# Shaping a nanobody against a bacterial DUF4202 protein

A lysine on one of the target's helices meets our starting nanobody in two ways: it forms a salt bridge with an aspartate and a hydrogen bond with the backbone next door. The target is a bacterial DUF4202 domain-containing protein. Every structure and binding outcome here comes from computation, and none has been measured.

Target sequence: MTSSRLTAVLCAIDKINSEDPNQTLVNGHPQANELLYGQYMTSCLEQYFPQSNELLQIAVRAQHIKRWDLKRTEFDEGKAGYYQWRISQGKFHAELTKSLMLENDYSEHEAELTACILRKEQLKTNANTQTLEDVACLVFLQYYFDAFAAKYTEADNEAKIIRIVKKTWGKMSARGHEIALSLTLPNHLATLVGKALAD

Starting nanobody: QVQLQESGGGLVQAGGSLRLSCAASGSFLNGNEVGWYRQAPGKQRELLASISVKGKADYADSVKDRFTISRDNAKNTVYLQINSLKPEDTAVYYCNSQDLEEDFDFDSYWGQGTQVTVSS

Structure prediction before any mutation:
């Protein structure tokens, strides 16, 4: 049963993400990309982690809140710039989500616990942070991997795809791995996953 | 920074046609999904058509029988053929390229837009 304060926060997140100028066509209708992403994240959480508390439900929906506003191109190319961008995004998502929660009857403590999940703090000791990571990886494999893999179809580029799949797999828990193996993937993607797992 | 450049807009009579082009300034990433959007005065920008890296086209219901998106990877260019134009199609038309980078994060690139004006 979804509480009224949870519904209010999820609606506030969706309202913000509906303004994403980047869109995808779904059954002939344009959908804001980050709104769609949040919906995929929530659906995955509900399907595979149905006992999740309200704070994790918020974190999952908010993981990409207003992500388009801080562009990757504002940061240096290369690995260091990528990490700086990821850290900055995590702080931005966490602070915006925390403010929405405080406006909707969540305590400072509850809001800070959610912010820690969004910043991916205490990954090794916080089961909720690990579950957020599992859900993000599963959503990538299910909905975004095909578009990513299509960029890298030559042999040298295949090694990069395999490396990314290995990194994704390494972020996930044992439960996440079980779920990932149950996903229905297109044959060419399943082949790439098989190669990544075989070493 | 990658910049997309739209061209082919202009003034046209109702029932007419235009071919819009989108080319990259500097380098265009052939590994990207490309979309054509429009923004009419006082309205939000809306996606009209997209074309995948593999060439699969998809269309908003509002335009699917009149618009055709295509890509020519040899020329690093994406086209939008817009036919049977109506005054309601008057808008600035934008091209967008979406780049899915490492760790499944999105970034996107927009052009400056090209004006299409359809007179009655």
């Amino acid at each position: 049963m979804t509480s009224s304060r949870l519904t209010a926060v999820l609606c506030a997140i969706d309202k913000i993400n509906s303004e994403d100028p980047n869109q995808t066509l779904v059954n002939g209708h344009p959908q804001a990309n980050e709104l769609l992403y949040g919906q995929y994240m929530t659906s995955c959480l509900e399907q595979y982690f149905p006992q999740s508390n309200e704070l994790l439900q918020i974190a999952v929906r908010a993981q990409h809140i207003k992500r388009w506003d801080l562009k990757r191109t504002e940061f240096d190319e290369g690995k260091a710039g990528y990490y700086q961008w990821r850290i900055s995004q995590g702080k931005f998502h966490a602070e915006l989500t925390k403010s929405l929660m405080l406006e909707n009857d969540y305590s400072e403590h509850e809001a800070e616990l959610t912010a820690c999940i969004l910043r991916k703090e205490q990954l090794k000791t916080n089961a909720n942070t690990q579950t957020l990571e599992d859900v993000a990886c599963l959503v990538f494999l299910q909905y975004y991997f095909d578009a990513f893999a299509a960029k890298y179809t030559e042999a040298d580029n295949e090694a990069k795809i395999i490396r990314i799949v290995k990194k994704t797999w390494g972020k996930m828990s044992a439960r996440g791995h079980e779920i990932a193996l149950s996903l229905t993937l297109p044959n060419h993607l399943a082949t790439l996953v098989g190669k990544a797992l075989a070493d | 920074q990658v910049q997309l450049q739209e061209s082919g807009g202009g003034l046209v009579q109702a029932g007419g046609s235009l071919r819009l082009s989108c080319a990259a300034s500097g380098s265009f990433l052939n590994g990207n999904e490309v979309g054509w959007y429009r923004q009419a005065p006082g309205k939000q920008r809306e996606l009209l058509a997209s074309i995948s890296v593999k060439g699969k086209a998809d269309y908003a219901d509002s335009v699917k029988d009149r618009f055709t998106i295509s890509r020519d990877n040899a020329k690093n260019t994406v086209y939008l053929q817009i036919n049977s134009l109506k005054p309601e199609d008057t808008a600035v038309y934008y091209c967008n390229s979406q780049d899915l980078e490492e760790d499944f994060d999105f970034d996107s690139y927009w052009g400056q837009g090209t004006q299409v004006t359809v007179s009655s």

Numbering runs sequentially along each chain, without an antibody scheme. The lysine is the target's Lys151. The binder's third binding loop, CDR3, lies against it and the neighboring helices, while the binder's framework meets a strand around target Gln23. Each variant is built on, and compared with, the best design so far, called the template.

## 1. Tyrosine in place of Phe106

With tyrosine in place of Phe106, predicted affinity is much lower. This CDR3 phenylalanine rests against the target's Tyr144, and the variant has no reliable docked position. The added hydroxyl may lack room or a partner. The starting design remains the template.

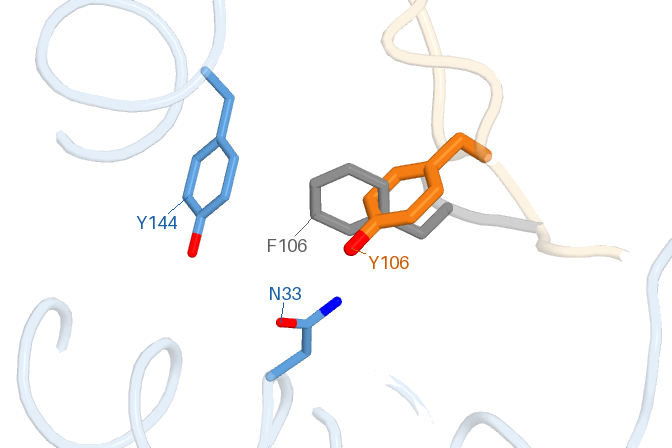
Tyrosine in place of Phe106, overlaid on the earlier pose near target Asn33 and Tyr144, with the old side chain gray, the new one orange and target residues blue. Each close-up shows one of several predicted models, with close polar atoms joined by dashes; the text counts only contacts that most of the models share.

## 2. Tyrosine in place of Asn32, glycine in place of Leu100

For these two substitutions, the computed verdict is strongly unfavorable. Asn32 in CDR1 has no lasting target contact, but Leu100 in CDR3 nestles against target Tyr144 and Phe148, and its backbone bonds to Lys151. Glycine removes a hydrophobic side chain, which could explain why the complex becomes uncertain, though tyrosine may share the blame. Neither is kept.

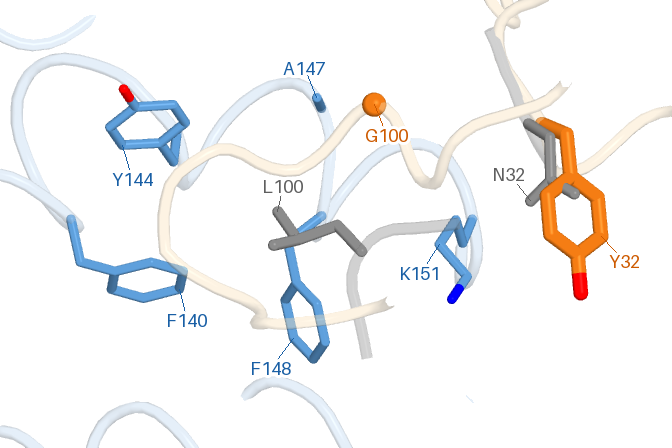
Tyrosine at 32 and glycine at 100, overlaid on the earlier pose near target Tyr144, Phe148 and Lys151.

## 3. Glycine in place of Ser50, tryptophan in place of Tyr59

This CDR2 pair gives a predicted loss relative to the template and is dropped. Both original residues only graze target Leu25, with Tyr59 also brushing Gly28. Such light contacts do not explain why the variant fails to dock convincingly.

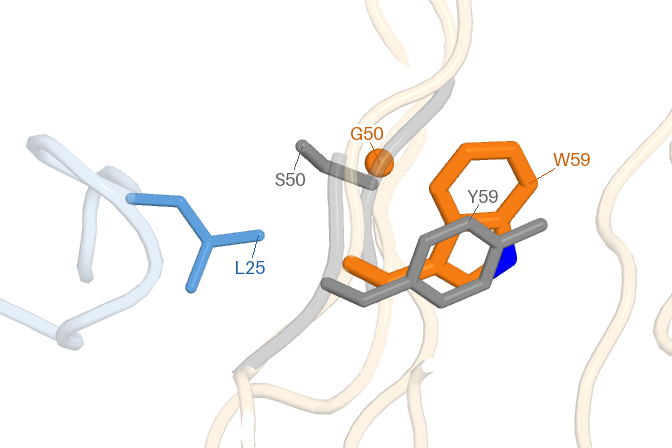
Glycine at 50 and tryptophan at 59, with target Leu25.

## 4. Aspartate in place of Glu102

Aspartate replaces Glu102 in CDR3, and modelled binding declines. Glutamate lies against target Ile164 while its backbone bonds to Tyr82. Aspartate keeps the charge but is one carbon shorter, and no dependable complex emerges, so reach may matter. Glutamate stays.

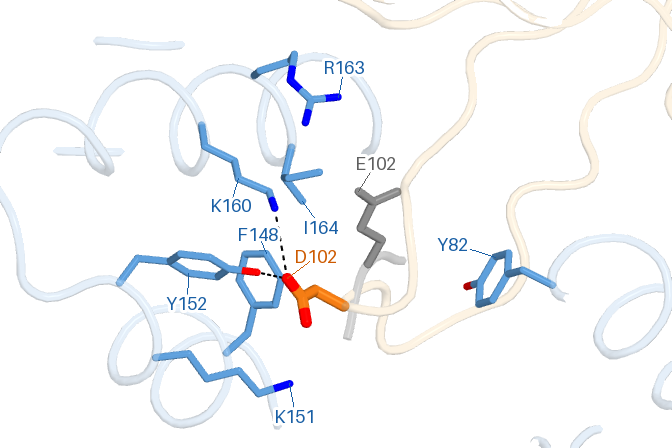
Aspartate in place of Glu102, with target Tyr82, Phe148 and Ile164.

## 5. Tyrosine in place of Phe104

Tyrosine at this CDR3 position is expected to leave the binder about equally potent. The ring keeps phenylalanine's contacts with target Ala136 and Phe140 and adds Cys137. Elsewhere, hydrogen bonds from binder Gln98 to target Gln23 and binder Asp103 to target Tyr82 disappear, perhaps offsetting that addition. The template is unchanged.

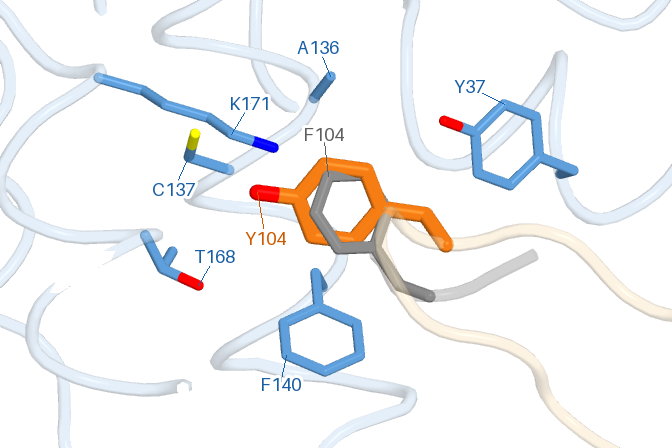
Tyrosine in place of Phe104, with target Ala136, Cys137 and Phe140.

## 6. Aspartate in place of Gly31, serine in place of Asp58

The model suggests that this pair leaves affinity far lower than before, with no trustworthy placement. Gly31 in CDR1 skims target Lys151, and Asp58 in CDR2 leans on Leu25. Crowding at the first site or lost contact at the second could be responsible. Both substitutions are discarded.

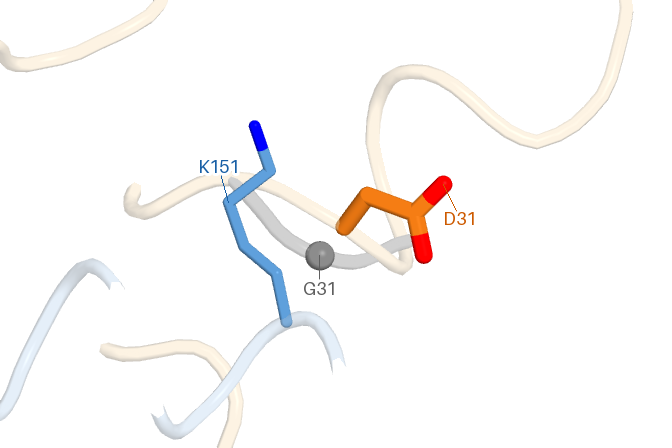
Aspartate in place of Gly31, overlaid on the earlier pose near target Lys151.

## 7. Tyrosine in place of Asn32

Once tyrosine alone replaces Asn32, predicted affinity falls, so asparagine stays. Docking becomes uncertain even though asparagine has no stable contact to lose, leaving the cause unclear. The drop is smaller than in variant 2, which suggests that removing Leu100 did additional harm there.

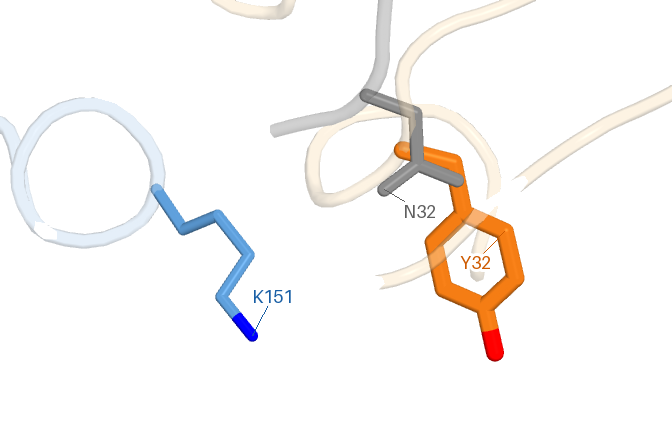
Tyrosine in place of Asn32, with target Lys151.

## 8. Asparagine in place of Asp99, tyrosine in place of Phe106

The computed verdict on this CDR3 pair is strongly unfavorable, and it is set aside. Neutral asparagine cannot keep Asp99's salt bridge to target Lys151, and tyrosine alters the ring beside Tyr144. No convincing complex forms, but Tyr106 alone has the same effect, so the salt bridge's worth remains unknown.

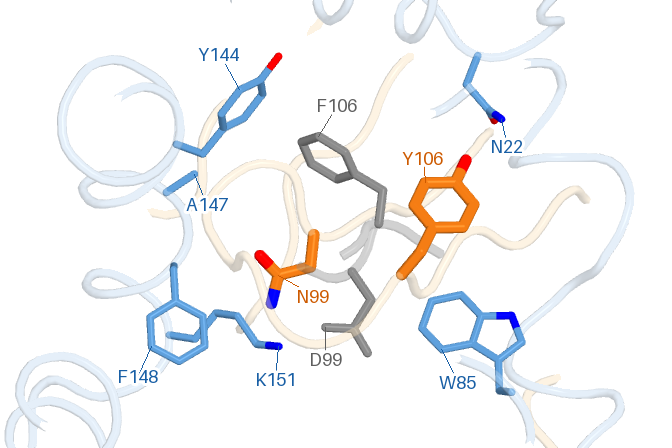
Asparagine at 99 and tyrosine at 106, overlaid on the earlier pose near target Tyr144 and Lys151.

## 9. Arginine in place of Asp103

Reversing this CDR3 charge gives predicted parity with the template, which stays. Aspartate bonds to target Tyr82 and forms salt bridges with Arg86 and Lys171. Arginine sits close to those two positive charges, but pairs with Glu133 and lies against Phe140, plausibly compensating. Meanwhile, binder Asn32 gains a hydrogen bond to target Lys151, and binder Leu100 loses touch with Tyr144.

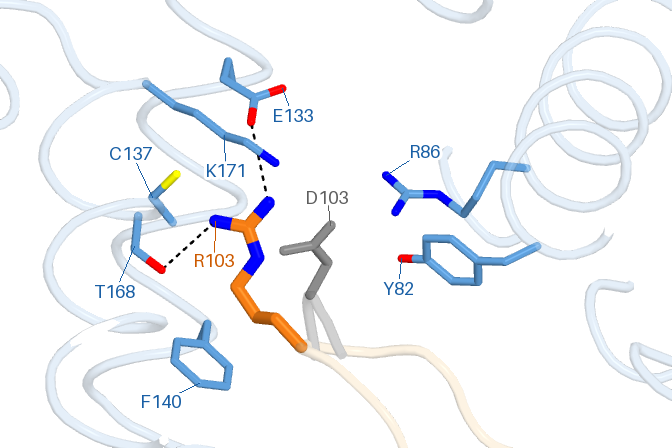
Arginine in place of Asp103, with target Arg86, Glu133, Phe140 and Lys171.

## 10. Isoleucine in place of Tyr59, leucine in place of Glu102

These two substitutions bring a steep decline in modelled binding, and neither is kept. Tyr59 only brushes the target, whereas Glu102 contacts its Tyr82 and Ile164. The variant has no reliable position. Leucine might suit Ile164 yet sit poorly among nearby positive charges, but its effect cannot be separated from isoleucine's.

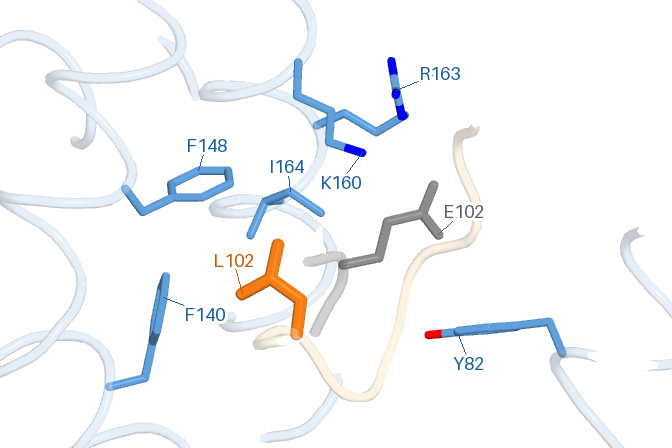
Leucine in place of Glu102, with target Tyr82, Arg163 and Ile164.

## 11. Serine in place of Asp105

Serine at this CDR3 position is expected to make the binder more potent. Aspartate forms salt bridges with target Arg67 and Arg86, bonds to Tyr82 and touches Trp85. Serine simply rests against Arg67 and Trp85, and binder Asp103 also loses its bridge to target Lys171.

Lost bridges do not explain a gain. Perhaps a small neutral residue costs less to bury, or eases repulsion in this very acidic loop. This variant becomes the template.

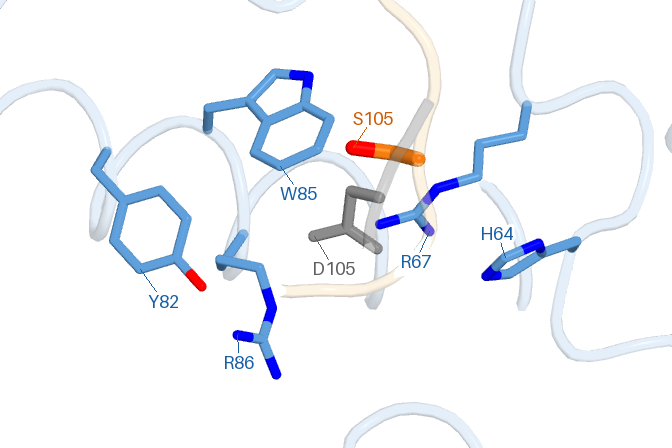
Serine in place of Asp105, with target Arg67, Tyr82, Trp85 and Arg86.

## 12. Proline in place of Val53

The model suggests that proline here in CDR2 leaves affinity higher than before. In the template, valine only grazes target Ala150. Proline sits against both Ala150 and Lys151, and binder Lys54 picks up a contact with target Thr153. The rigid ring may steady the loop against the helix end. Pro53 joins the template.

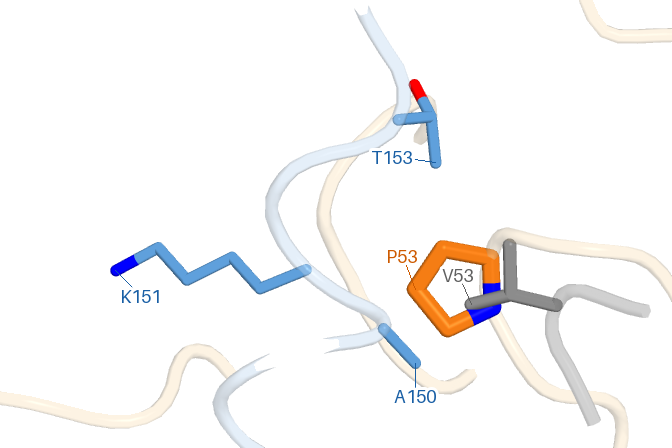
Proline in place of Val53, with target Ala150, Lys151 and Thr153.

## 13. Tyrosine in place of Ser105, glutamate in place of Tyr109

Once both substitutions are in CDR3, predicted affinity is much lower and docking is uncertain. In the template, Ser105 hydrogen-bonds to target Arg67 and Tyr109 rests on Thr73. A bulky ring may not fit the first site, and glutamate removes an aromatic surface from the second. Either could be responsible, and both are dropped.

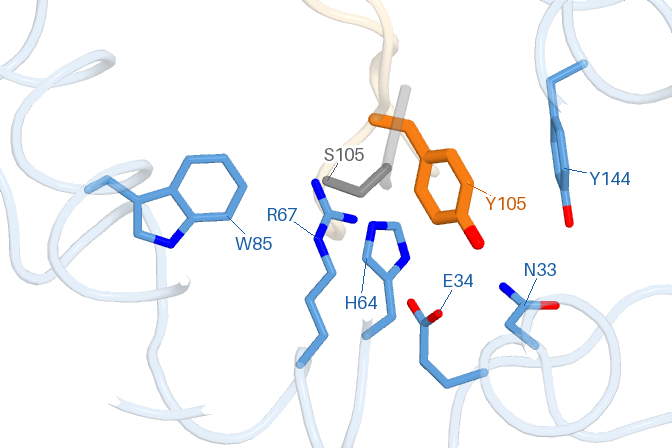
Tyrosine in place of Ser105, with target His64, Arg67 and Trp85.

## 14. Glutamate in place of Asp103

For glutamate at 103, the computed verdict is strongly unfavorable. In the current template, Asp103 bridges target Arg67 and Arg86, touches Trp85 and bonds through its backbone to Tyr82. Glutamate pairs with Arg86 and Lys171 instead, the binder shifts, and its Ser105 loses contact with Arg67.

Arginine was tolerated here while Asp105 still paired with Arg67. Asp103 may have inherited that job, making its length matter. Aspartate stays.

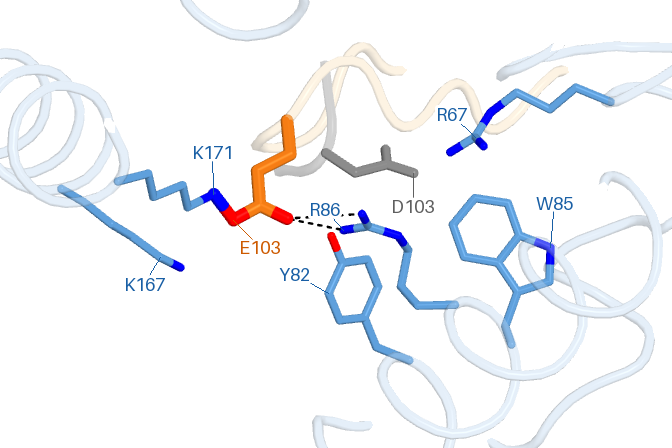
Glutamate in place of Asp103, with target Arg67, Arg86 and Lys171.

## 15. Glycines in place of Glu101 and Phe104

Two glycines in CDR3 give a predicted gain over the template. Glu101 had rested on target Trp85 and Phe104 on Phe140. The glycines only skim the surface, Gly101 near Phe140 and Phe148, and Gly104 near Tyr37, His64, Phe140 and Tyr144. Between them, binder Glu102 gains contact with target Phe148.

A slimmer, more flexible loop may settle better among these aromatic rings, though neither glycine can be credited alone. Both enter the template.

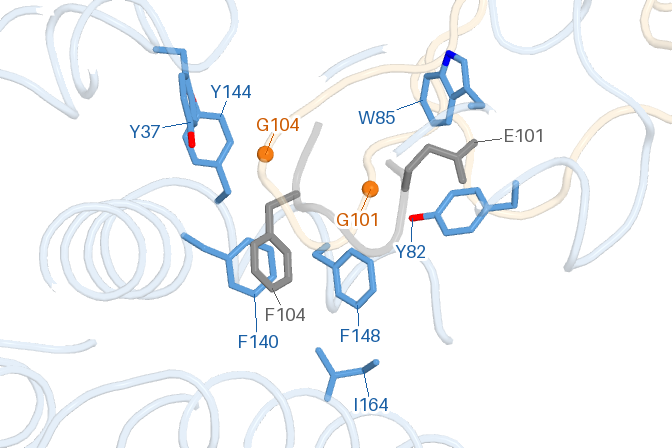
Glycines at 101 and 104, with target Trp85, Phe140, Tyr144 and Phe148.

## 16. Serine in place of Gly101

Serine replaces the new Gly101, and modelled binding shows no real change. It brushes target Phe140 and Phe148 just as glycine does, while binder Asp107 loses contact with Arg72. There seems to be room for a small side chain but no reward, so glycine stays.

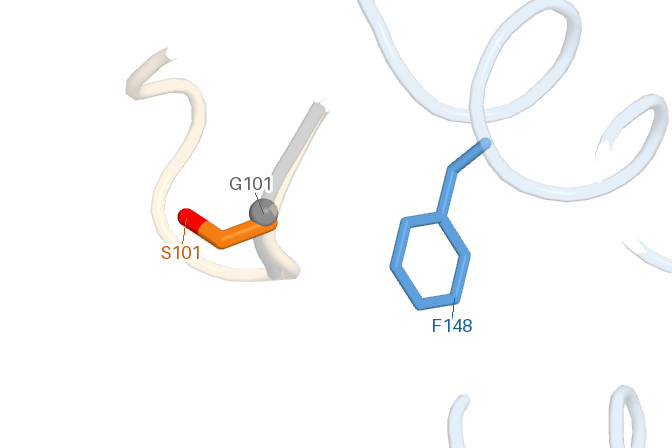
Serine in place of Gly101, with target Phe148.

## 17. Glutamate in place of Asp107

Glutamate at this CDR3 position is expected to leave the binder about equally potent. It keeps aspartate's contact with target Arg72 and adds a salt bridge to it. Water may compete for that charge pair, limiting its value. The template keeps aspartate.

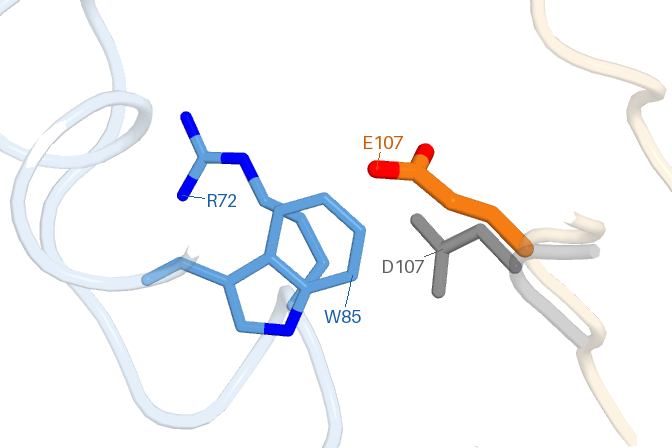
Glutamate in place of Asp107, with target Arg72 and Trp85.

## 18. Leucine in place of Gln98

The model suggests that leucine here in CDR3 leaves affinity about where it was. Glutamine's hydrogen bond to target Asn33 gives way to a contact with Asn22, apparently an even trade. Glutamine stays.

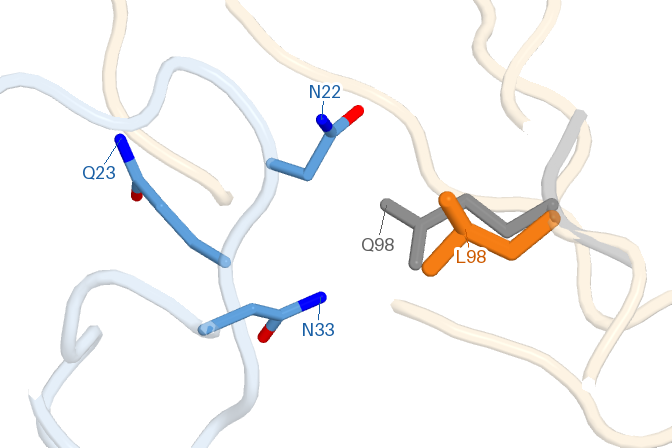
Leucine in place of Gln98, with target Asn22, Gln23 and Asn33.

## What this target wants

The best design carries Pro53, Gly101, Gly104 and Ser105. It is predicted to bind far better than the start, with a confidently modelled interface.

Final nanobody: QVQLQESGGGLVQAGGSLRLSCAASGSFLNGNEVGWYRQAPGKQRELLASISPKGKADYADSVKDRFTISRDNAKNTVYLQINSLKPEDTAVYYCNSQDLGEDGSFDSYWGQGTQVTVSS

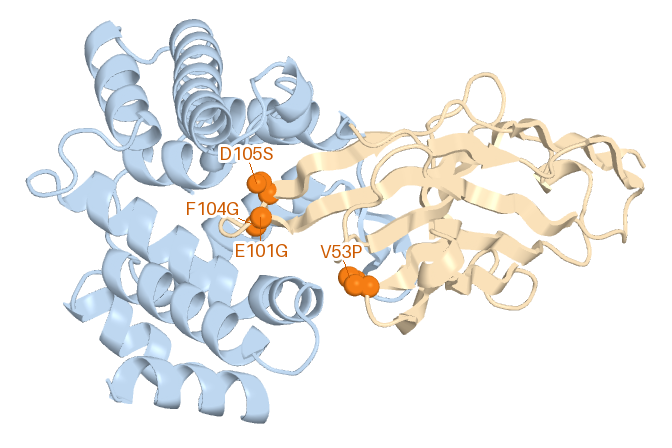
The final complex, with the target pale blue, the binder pale orange and side chains that differ from the start as orange spheres.

The predictions favor a CDR3 that combines hydrophobic contacts with well-placed acids. Leu100 covers target Tyr144, Ala147 and Phe148. Glu102 lies along Phe148 and Ile164 and pairs with Lys167, while the shorter Asp103 and small, polar Ser105 share Arg67. Phenylalanine, finally resting by target Asn33, is preferred to tyrosine at 106. The glycine pair at 101 and 104 is favored, as is proline at 53 beside target Lys151.

Binder Asp99 also pairs with Lys151, and framework residues Tyr37, Arg45 and Leu47 hydrogen-bond to the backbone of target Gln23. These contacts persist, but no variant isolates their value. Positions 98 and 107 tolerate the alternatives tried.

The predictions argue against tyrosine at 32 or 106, shortening Glu102 and lengthening Asp103 to glutamate. Around this target's arginines, they favor a good fit over simply adding salt bridges.